Student: A proline sits in a loop at this site, offering a nonpolar ring and a backbone carbonyl. What protein is it part of?

Tutor: An LptE family protein from Prosthecochloris. Every structure and binding effect we discuss is a computed prediction, with nothing measured.

Student: The target sequence is MNRLAALPIMLCMLMLMQGCYSFHGGSVPAHITTVAVPLFEDRTGAGVSQLTVDFTEQLIRHIEARSRLQVGPNRDRTDAVVEAEMTSFTDESSQLSSETERALTNRITIVVHARFLDNTTRKPLFPRTSFTGFADYASGDFPGQQKAIDAAVDQITEDLFNRMISIW

The starting minibinder is SDDDDDRKRRRTRRALEKRQSELSDAKSAEEVIEVVEKFKKDLEEVGDPKGEYYLRYFLFQAARKLQ

Co-folded model of the target and the binder:
């Protein structure tokens, strides 16, 4: 008799235990529902200004696909603004320890500095912070170079997005 | 010169902010297209060497507005 009644009680207790486990991976403050993402600035001096569009578009796509934030075009009408600039772009030999002395790989490294501002309180959600992405490619492999650039951009936009939603 | 480019960049940003406000207020595809054409003219007048990247960005925003 009590074995049949114990099953639904045990199942209910398991569901309560699941409900008590709180996932806390960070979130944007509740009063922020809209964000502006101005075009990233290029301050590298490396002739890679086209990447500013790639960064901006990818960050916007992350925000809209993976959060409740809506990206607005007008920074004067949004609850928050993320301001970013690309400060370094390098493509250098990635010297692996090798007795051949031949560089077989190059490394793309990109550095972005960004800050996240709350327009409603006029305080930073996070201050100017650096985000670095890098990837290796085979020396002389131009399609591989582009893939390495794309990977570095993806790393930075992922990290920046995660920082925006992890304001603690 | 770097000073000339900086002045052009500031003019580009001001134009962008103005047209982004108009884009936000646009109510039809025709109005969106009109704002895009205005911004193209703004960029032509300013002559910012990086103006093409601002235009690509604005077109991206305009396309999302039309969705």
């Amino acid at each position: 008799m009590n074995r049949l009644a114990a099953l639904p009680i045990m199942l209910c207790m398991l569901m309560l235990m699941q409900g008590c486990y709180s996932f806390h991976g960070g979130s944007v403050p509740a009063h922020i529902t809209t964000v502006a993402v101005p075009l990233f600035e290029d301050r590298t001096g490396a002739g890679v200004s086209q990447l500013t569009v790639d960064f901006t578009e990818q960050l916007i796509r992350h925000i809209e696909a993976r959060s409740r934030l809506q990206v607005g075009p007008n920074r004067d009408r949004t609850d928050a603004v993320v301001e970013a600039e690309m400060t370094s772009f390098t493509d250098e030999s990635s010297q692996l320890s090798s007795e051949t002395e031949r560089a077989l790989t190059n490394r793309i490294t990109i550095v972005v500095h960004a800050r996240f501002l709350d327009n409603t309180t006029r305080k930073p959600l996070f201050p100017r912070t650096s985000f670095t992405g890098f990837a290796d490619y085979a020396s002389g492999d131009f399609p591989g170079q582009q893939k390495a650039i794309d990977a570095a951009v993806d790393q930075i936009t992922e990290d920046l997005f995660n920082r925006m939603i992890s304001i603690w | 010169s770097d000073d000339d480019d900086d002045r052009k960049r500031r003019r580009t940003r001001r134009a962008l902010e103005k047209r982004q406000s108009e884009l936000s207020d646009a109510k039809s595809a025709e109005e969106v297209i009109e704002v895009v054409e205005k911004f193209k003219k703004d960029l032509e007048e300013v002559g910012d060497p990086k103006g093409e990247y601002y235009l690509r960005y604005f077109l991206f925003q305009a396309a999302r507005k039309l969705q």

How do they meet?

Tutor: The binder's first helix faces that proline, the target's P73, and nearby R77. Its third helix lies along the target helix running from S49 to E64 and reaches the target loop around L39. Each mutant is compared with the template, the best binder so far.

Student: Do R13H, K50N and F60R together loosen the binder's hold?

Tutor: Yes, the predicted hold is reduced. Binder R13 and K50 give up salt bridges to the target's E41 and D42. The F60 ring lay against target E57, I60 and R61, whereas arginine only grazes E57. Any of these losses could matter.

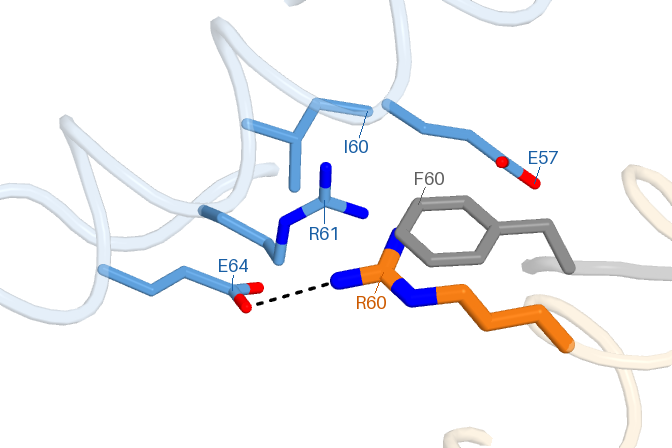
F60R beside target E57, I60, R61 and E64, with the old side chain gray, the new one orange and the target's residues blue. In every panel, a dashed line is a polar contact in that particular model; the discussion ignores those that don't recur across predictions.

Student: With S21I, K50E and R56K, is the binder less sticky?

Tutor: Yes, less sticky, by prediction. Isoleucine cannot keep serine's hydrogen bond to target R77. Binder E50 still bonds to target S49 but cannot pair with acidic D42, and K56 stays against target V53 while losing the salt bridge to D54.

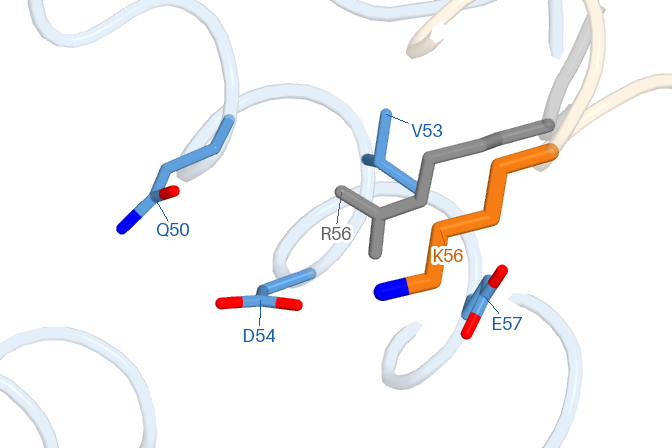
R56K beside target Q50, V53, D54 and E57.

Student: How do E17K, D25F, Y57W and R64K affect the bound state?

Tutor: It is predicted to be greatly destabilised, with no reliable placement of the binder. In the template, D25 pairs with target R77, R64 pairs with target E64, and Y57 fits against the target's L39 loop. Binder E17 has no steady contact. The blame cannot be divided.

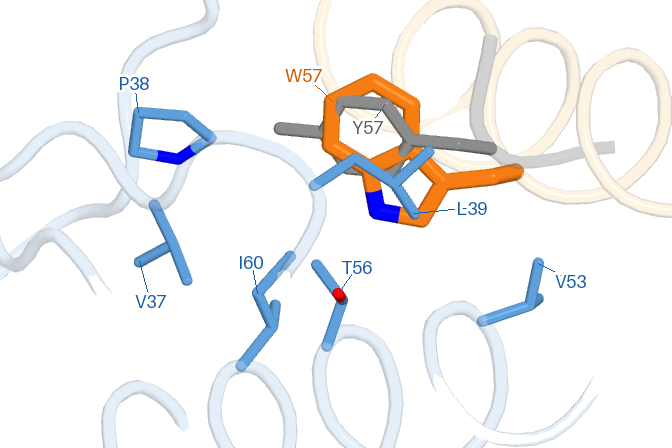
Y57W beside target V37, P38, L39, T56 and I60.

Student: Are S21H, Y53H and F60K positive, negative or null for affinity?

Tutor: Strongly negative, the prediction says, and the binder's position becomes uncertain. Binder Y53 covered the target's S49, Q50 and V53. Making both it and F60 more polar may strip away nonpolar cover, though the serine facing target R77 changes too.

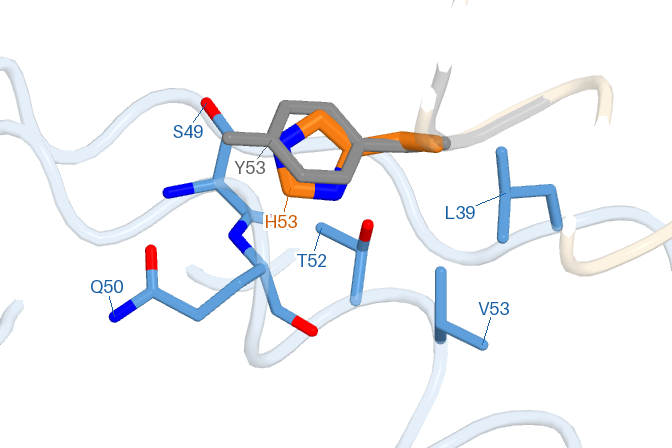
Y53H, laid onto the template's pose, near target L39, S49, Q50 and V53.

Student: Do Q20R, S24T, R56K and Y57K weaken the hold?

Tutor: Yes, the modelled hold is far weaker, and no trustworthy arrangement emerges. Lysine lacks the ring that binder Y57 sets against target P38, L39 and T56. The swaps at 20 and 24 also alter the surface facing target P73, so the cause stays open.

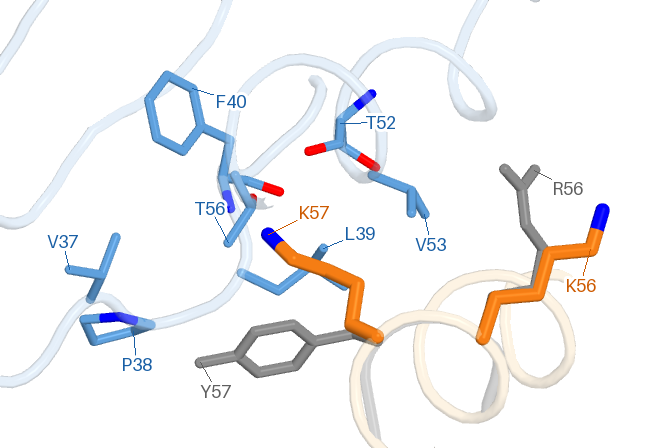
Y57K and R56K, laid onto the template's pose, near target P38, L39, V53 and T56.

Student: Does Y54F alone make the binder less sticky?

Tutor: Yes, it is expected to be less sticky. Either ring rests on target L39, and only the hydroxyl is removed. Binder Y57 slips off target P38, but the contacts offer no clear explanation.

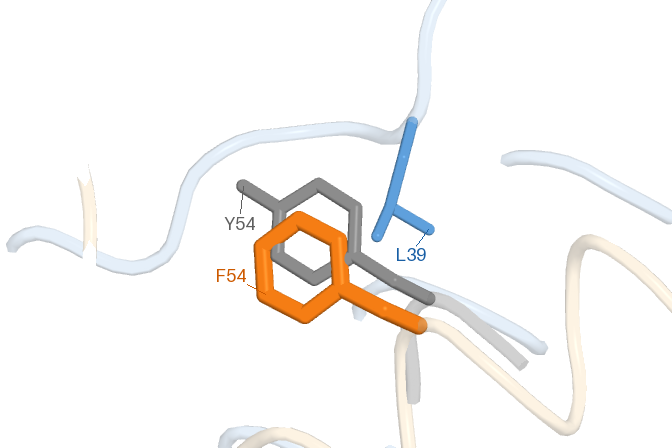
Y54F beside target L39.

Student: What does R64G do to the bound state?

Tutor: It destabilises the modelled complex. Arginine leaned on target I60, formed a salt bridge with E64 and hydrogen-bonded to the V71 backbone. Glycine keeps none of that, and may also loosen the binder's helix.

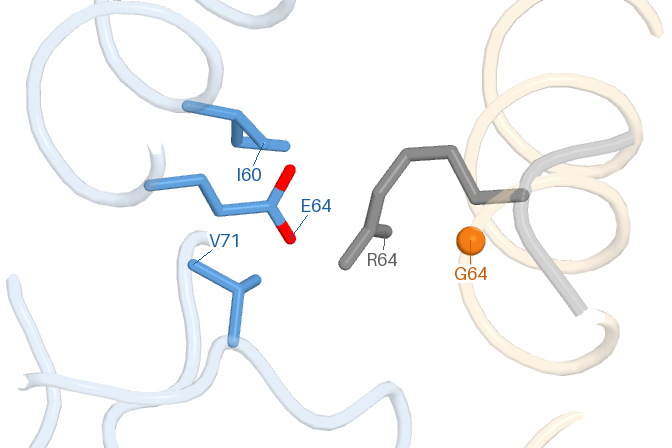
R64G beside target I60, E64 and V71.

Student: How do you rate R13K, Y53N, Y54F and R56V for affinity?

Tutor: Negative, as computed. Binder K13 preserves the pairing with target E41. However, the smaller N53 keeps only target V53, V56 cannot form a salt bridge with target D54, and Y54F is already unfavorable alone.

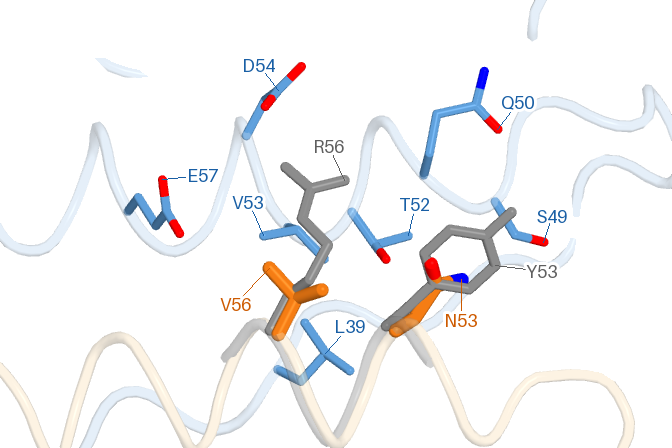
Y53N and R56V near target S49, Q50, V53 and D54.

Student: Does F60L reduce the hold?

Tutor: No, the predicted hold is firmer, and this mutant becomes the template. Leucine keeps target E57 but lets go of I60 and R61. Meanwhile binder Y54 gains a hydrogen bond to target E41, S24 settles against target P73, and Q20 shifts toward target N74. The benefit may come from this readjustment.

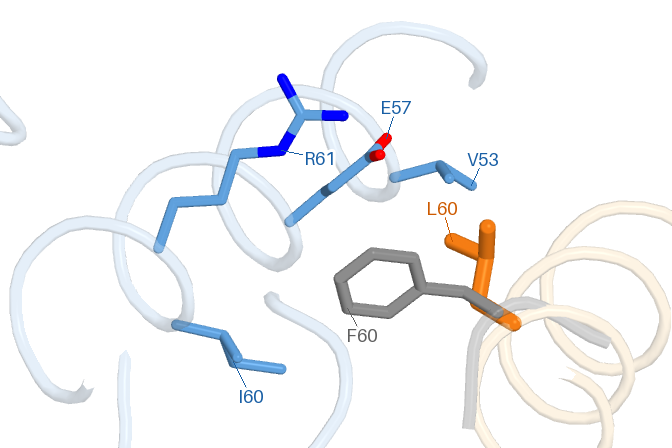
F60L beside target V53, E57, I60 and R61.

Student: With Q20L, S24A and Q61L, is it less sticky?

Tutor: No, it is predicted to be stickier, so the template takes all three. Both glutamines hydrogen-bonded to the backbone of target P73, and the leucines nestle against that proline instead. Alanine gives up serine's bond to target R77. Burying the ring plausibly outweighs those exposed hydrogen bonds, though no swap is tested alone.

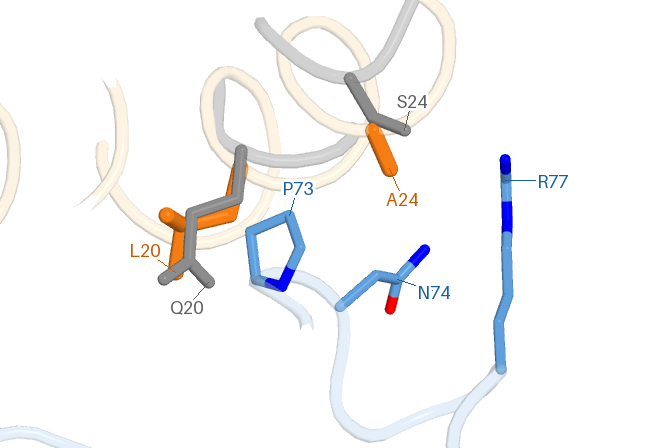
S24A and Q20L near target P73, N74 and R77.

Student: How do A24W, Y54V and Y57Q affect the bound state?

Tutor: It is severely destabilised in the prediction, leaving no dependable pose. Both binder tyrosines that rested on target L39 are gone, and tryptophan may crowd the target's P73 loop.

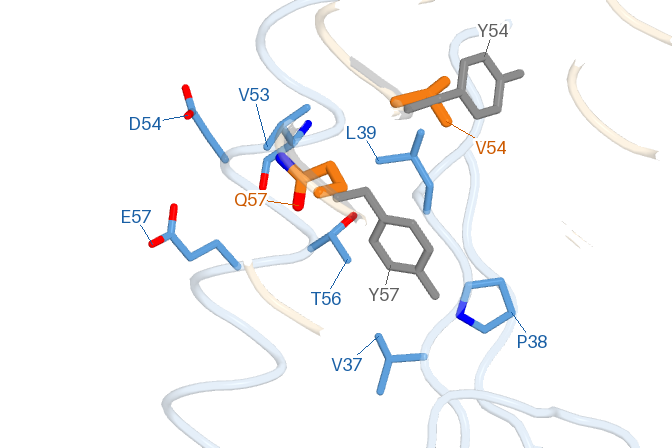
Y57Q and Y54V, laid onto the template's pose, near target V37, P38, L39 and T56.

Student: Are R13M, A24V, R56S and L61E positive, negative or null?

Tutor: Heavily negative for computed affinity, with the docking unresolved. The swaps remove the arginines that paired with target E41 and D54, and put a charge where leucine met target P73. Valine adds bulk near that proline, with unknown effect.

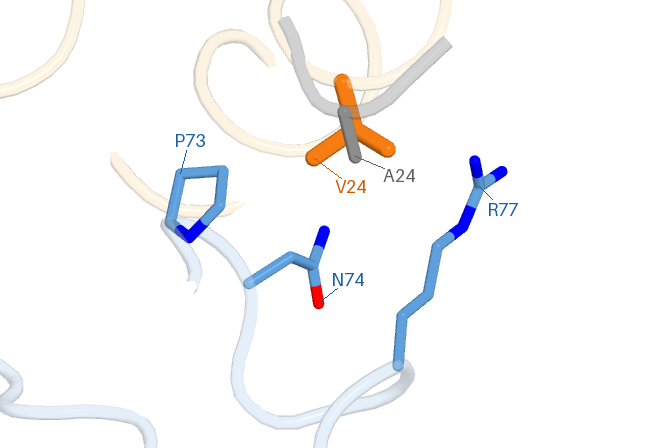
A24V beside target P73, N74 and R77.

Student: Does Y57L by itself loosen the hold?

Tutor: Yes, drastically, in the model, which no longer settles on a placement. Tyrosine lay against target P38, L39 and T56 while hydrogen-bonding to the V37 backbone. Leucine is shorter and has no hydroxyl, so greasiness alone seems insufficient. Losing this tyrosine could also account for the earlier mutants that replace it.

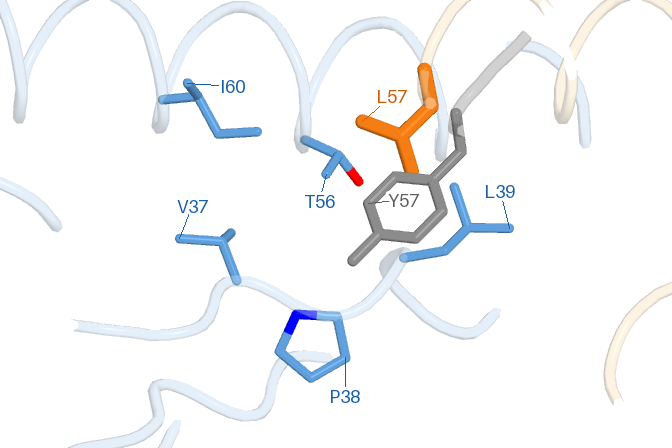
Y57L beside target V37, P38, L39, T56 and I60.

Student: Is the binder less sticky with L20Q, D25L, K50G and L60A?

Tutor: Yes, it is expected to be much less sticky. Glutamine regains its backbone bond to target P73, but binder L61 leaves that proline. Binder L25 cannot form the salt bridge to target R77, and G50 and A60 no longer reach target S49 and E57.

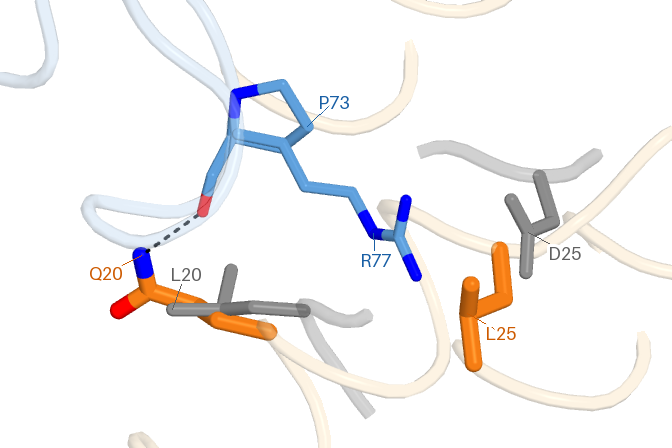
L20Q and D25L near target P73 and R77.

Student: What do A24M, Y54M, L60F and L61M do to the bound state?

Tutor: They sharply destabilise the predicted complex. Binder M54 only brushes target L39, where tyrosine sat snugly, which may contribute. Yet M24 and M61 both meet target P73, and F60 regains target I60, so the contacts hardly explain a drop this large.

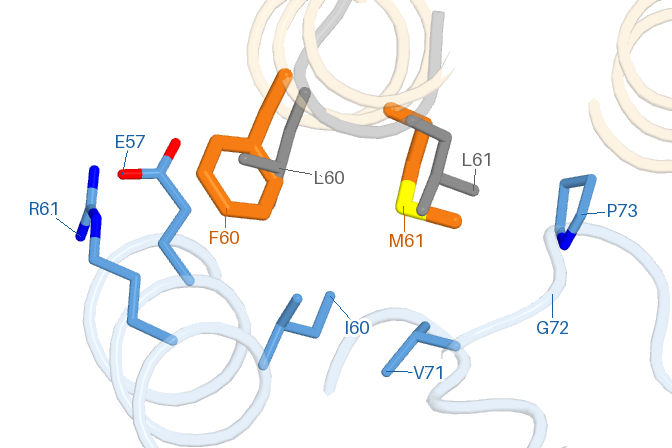
L61M and L60F near target E57, I60, R61 and P73.

Student: How do you rate V32I, V35I, Y53M and L60F?

Tutor: Positive for predicted affinity, and all four enter the template. Flexible M53 keeps target S49 and V53 and trades Q50 for L39, perhaps a better nonpolar fit. Binder F60 again spans target E57, I60 and R61. The isoleucines, in the binder's second helix, make no steady target contact. Binder L23 and A24 close onto target P73, while S21 loses its bond to target R77. No single swap can take the credit.

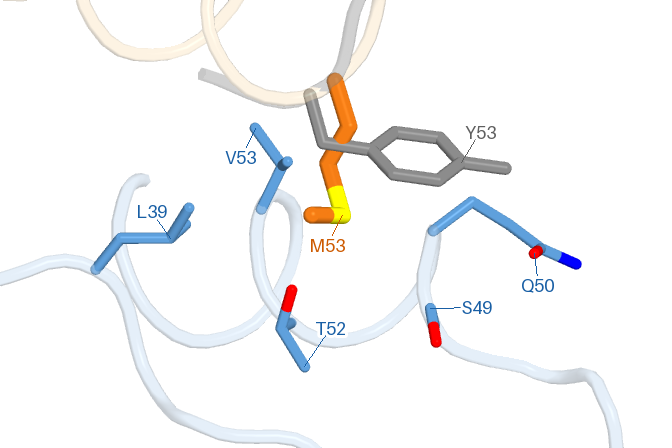
Y53M beside target L39, S49, Q50 and V53.

Student: Do L23F, M53I and F60D reduce the hold?

Tutor: Yes, the computed hold falls steeply. Binder F23 still meets target P73, though A24 drifts off it, and I53 keeps methionine's partners. The likeliest cause is aspartate, which replaces a broad ring with a negative charge beside the target's acidic E57.

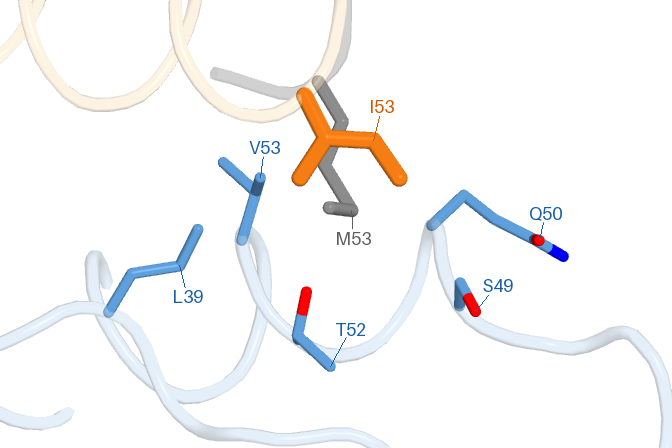
M53I beside target L39, S49, Q50 and V53.

Student: Which design comes out best overall?

Tutor: The template carrying Q20L, S24A, V32I, V35I, Y53M and Q61L, with phenylalanine back at 60. It is predicted to bind far better than the start, with a confidently modelled interface.

Its sequence is SDDDDDRKRRRTRRALEKRLSELADAKSAEEIIEIVEKFKKDLEEVGDPKGEMYLRYFLFLAARKLQ

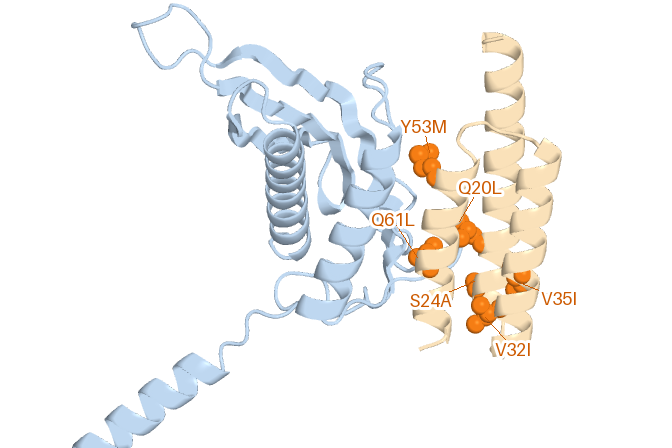
The whole final complex, target pale blue and binder pale orange, with side chains that differ from the start as orange spheres.

Student: So what does this target want from a binder?

Tutor: The predictions favor tyrosine at binder position 57, set against target P38 and L39 and bonded to the V37 backbone. Tyrosine 54 and methionine 53 join it around L39. They favor nonpolar cover for target P73, from leucines 20, 23 and 61 and alanine 24, and phenylalanine or leucine at 60 against the target helix.

Around this core they favor complementary charges: binder R13 for target E41, D25 for R77, R56 for D54 and E57, and R64 for E64, with binder K50 reaching target S49.

They disfavor replacing Y57, removing the hydroxyl of Y54 and cutting R64 to glycine, each tested alone. Charge at binder position 60 and lost salt bridges also look worth avoiding, though that evidence comes mostly from combined swaps.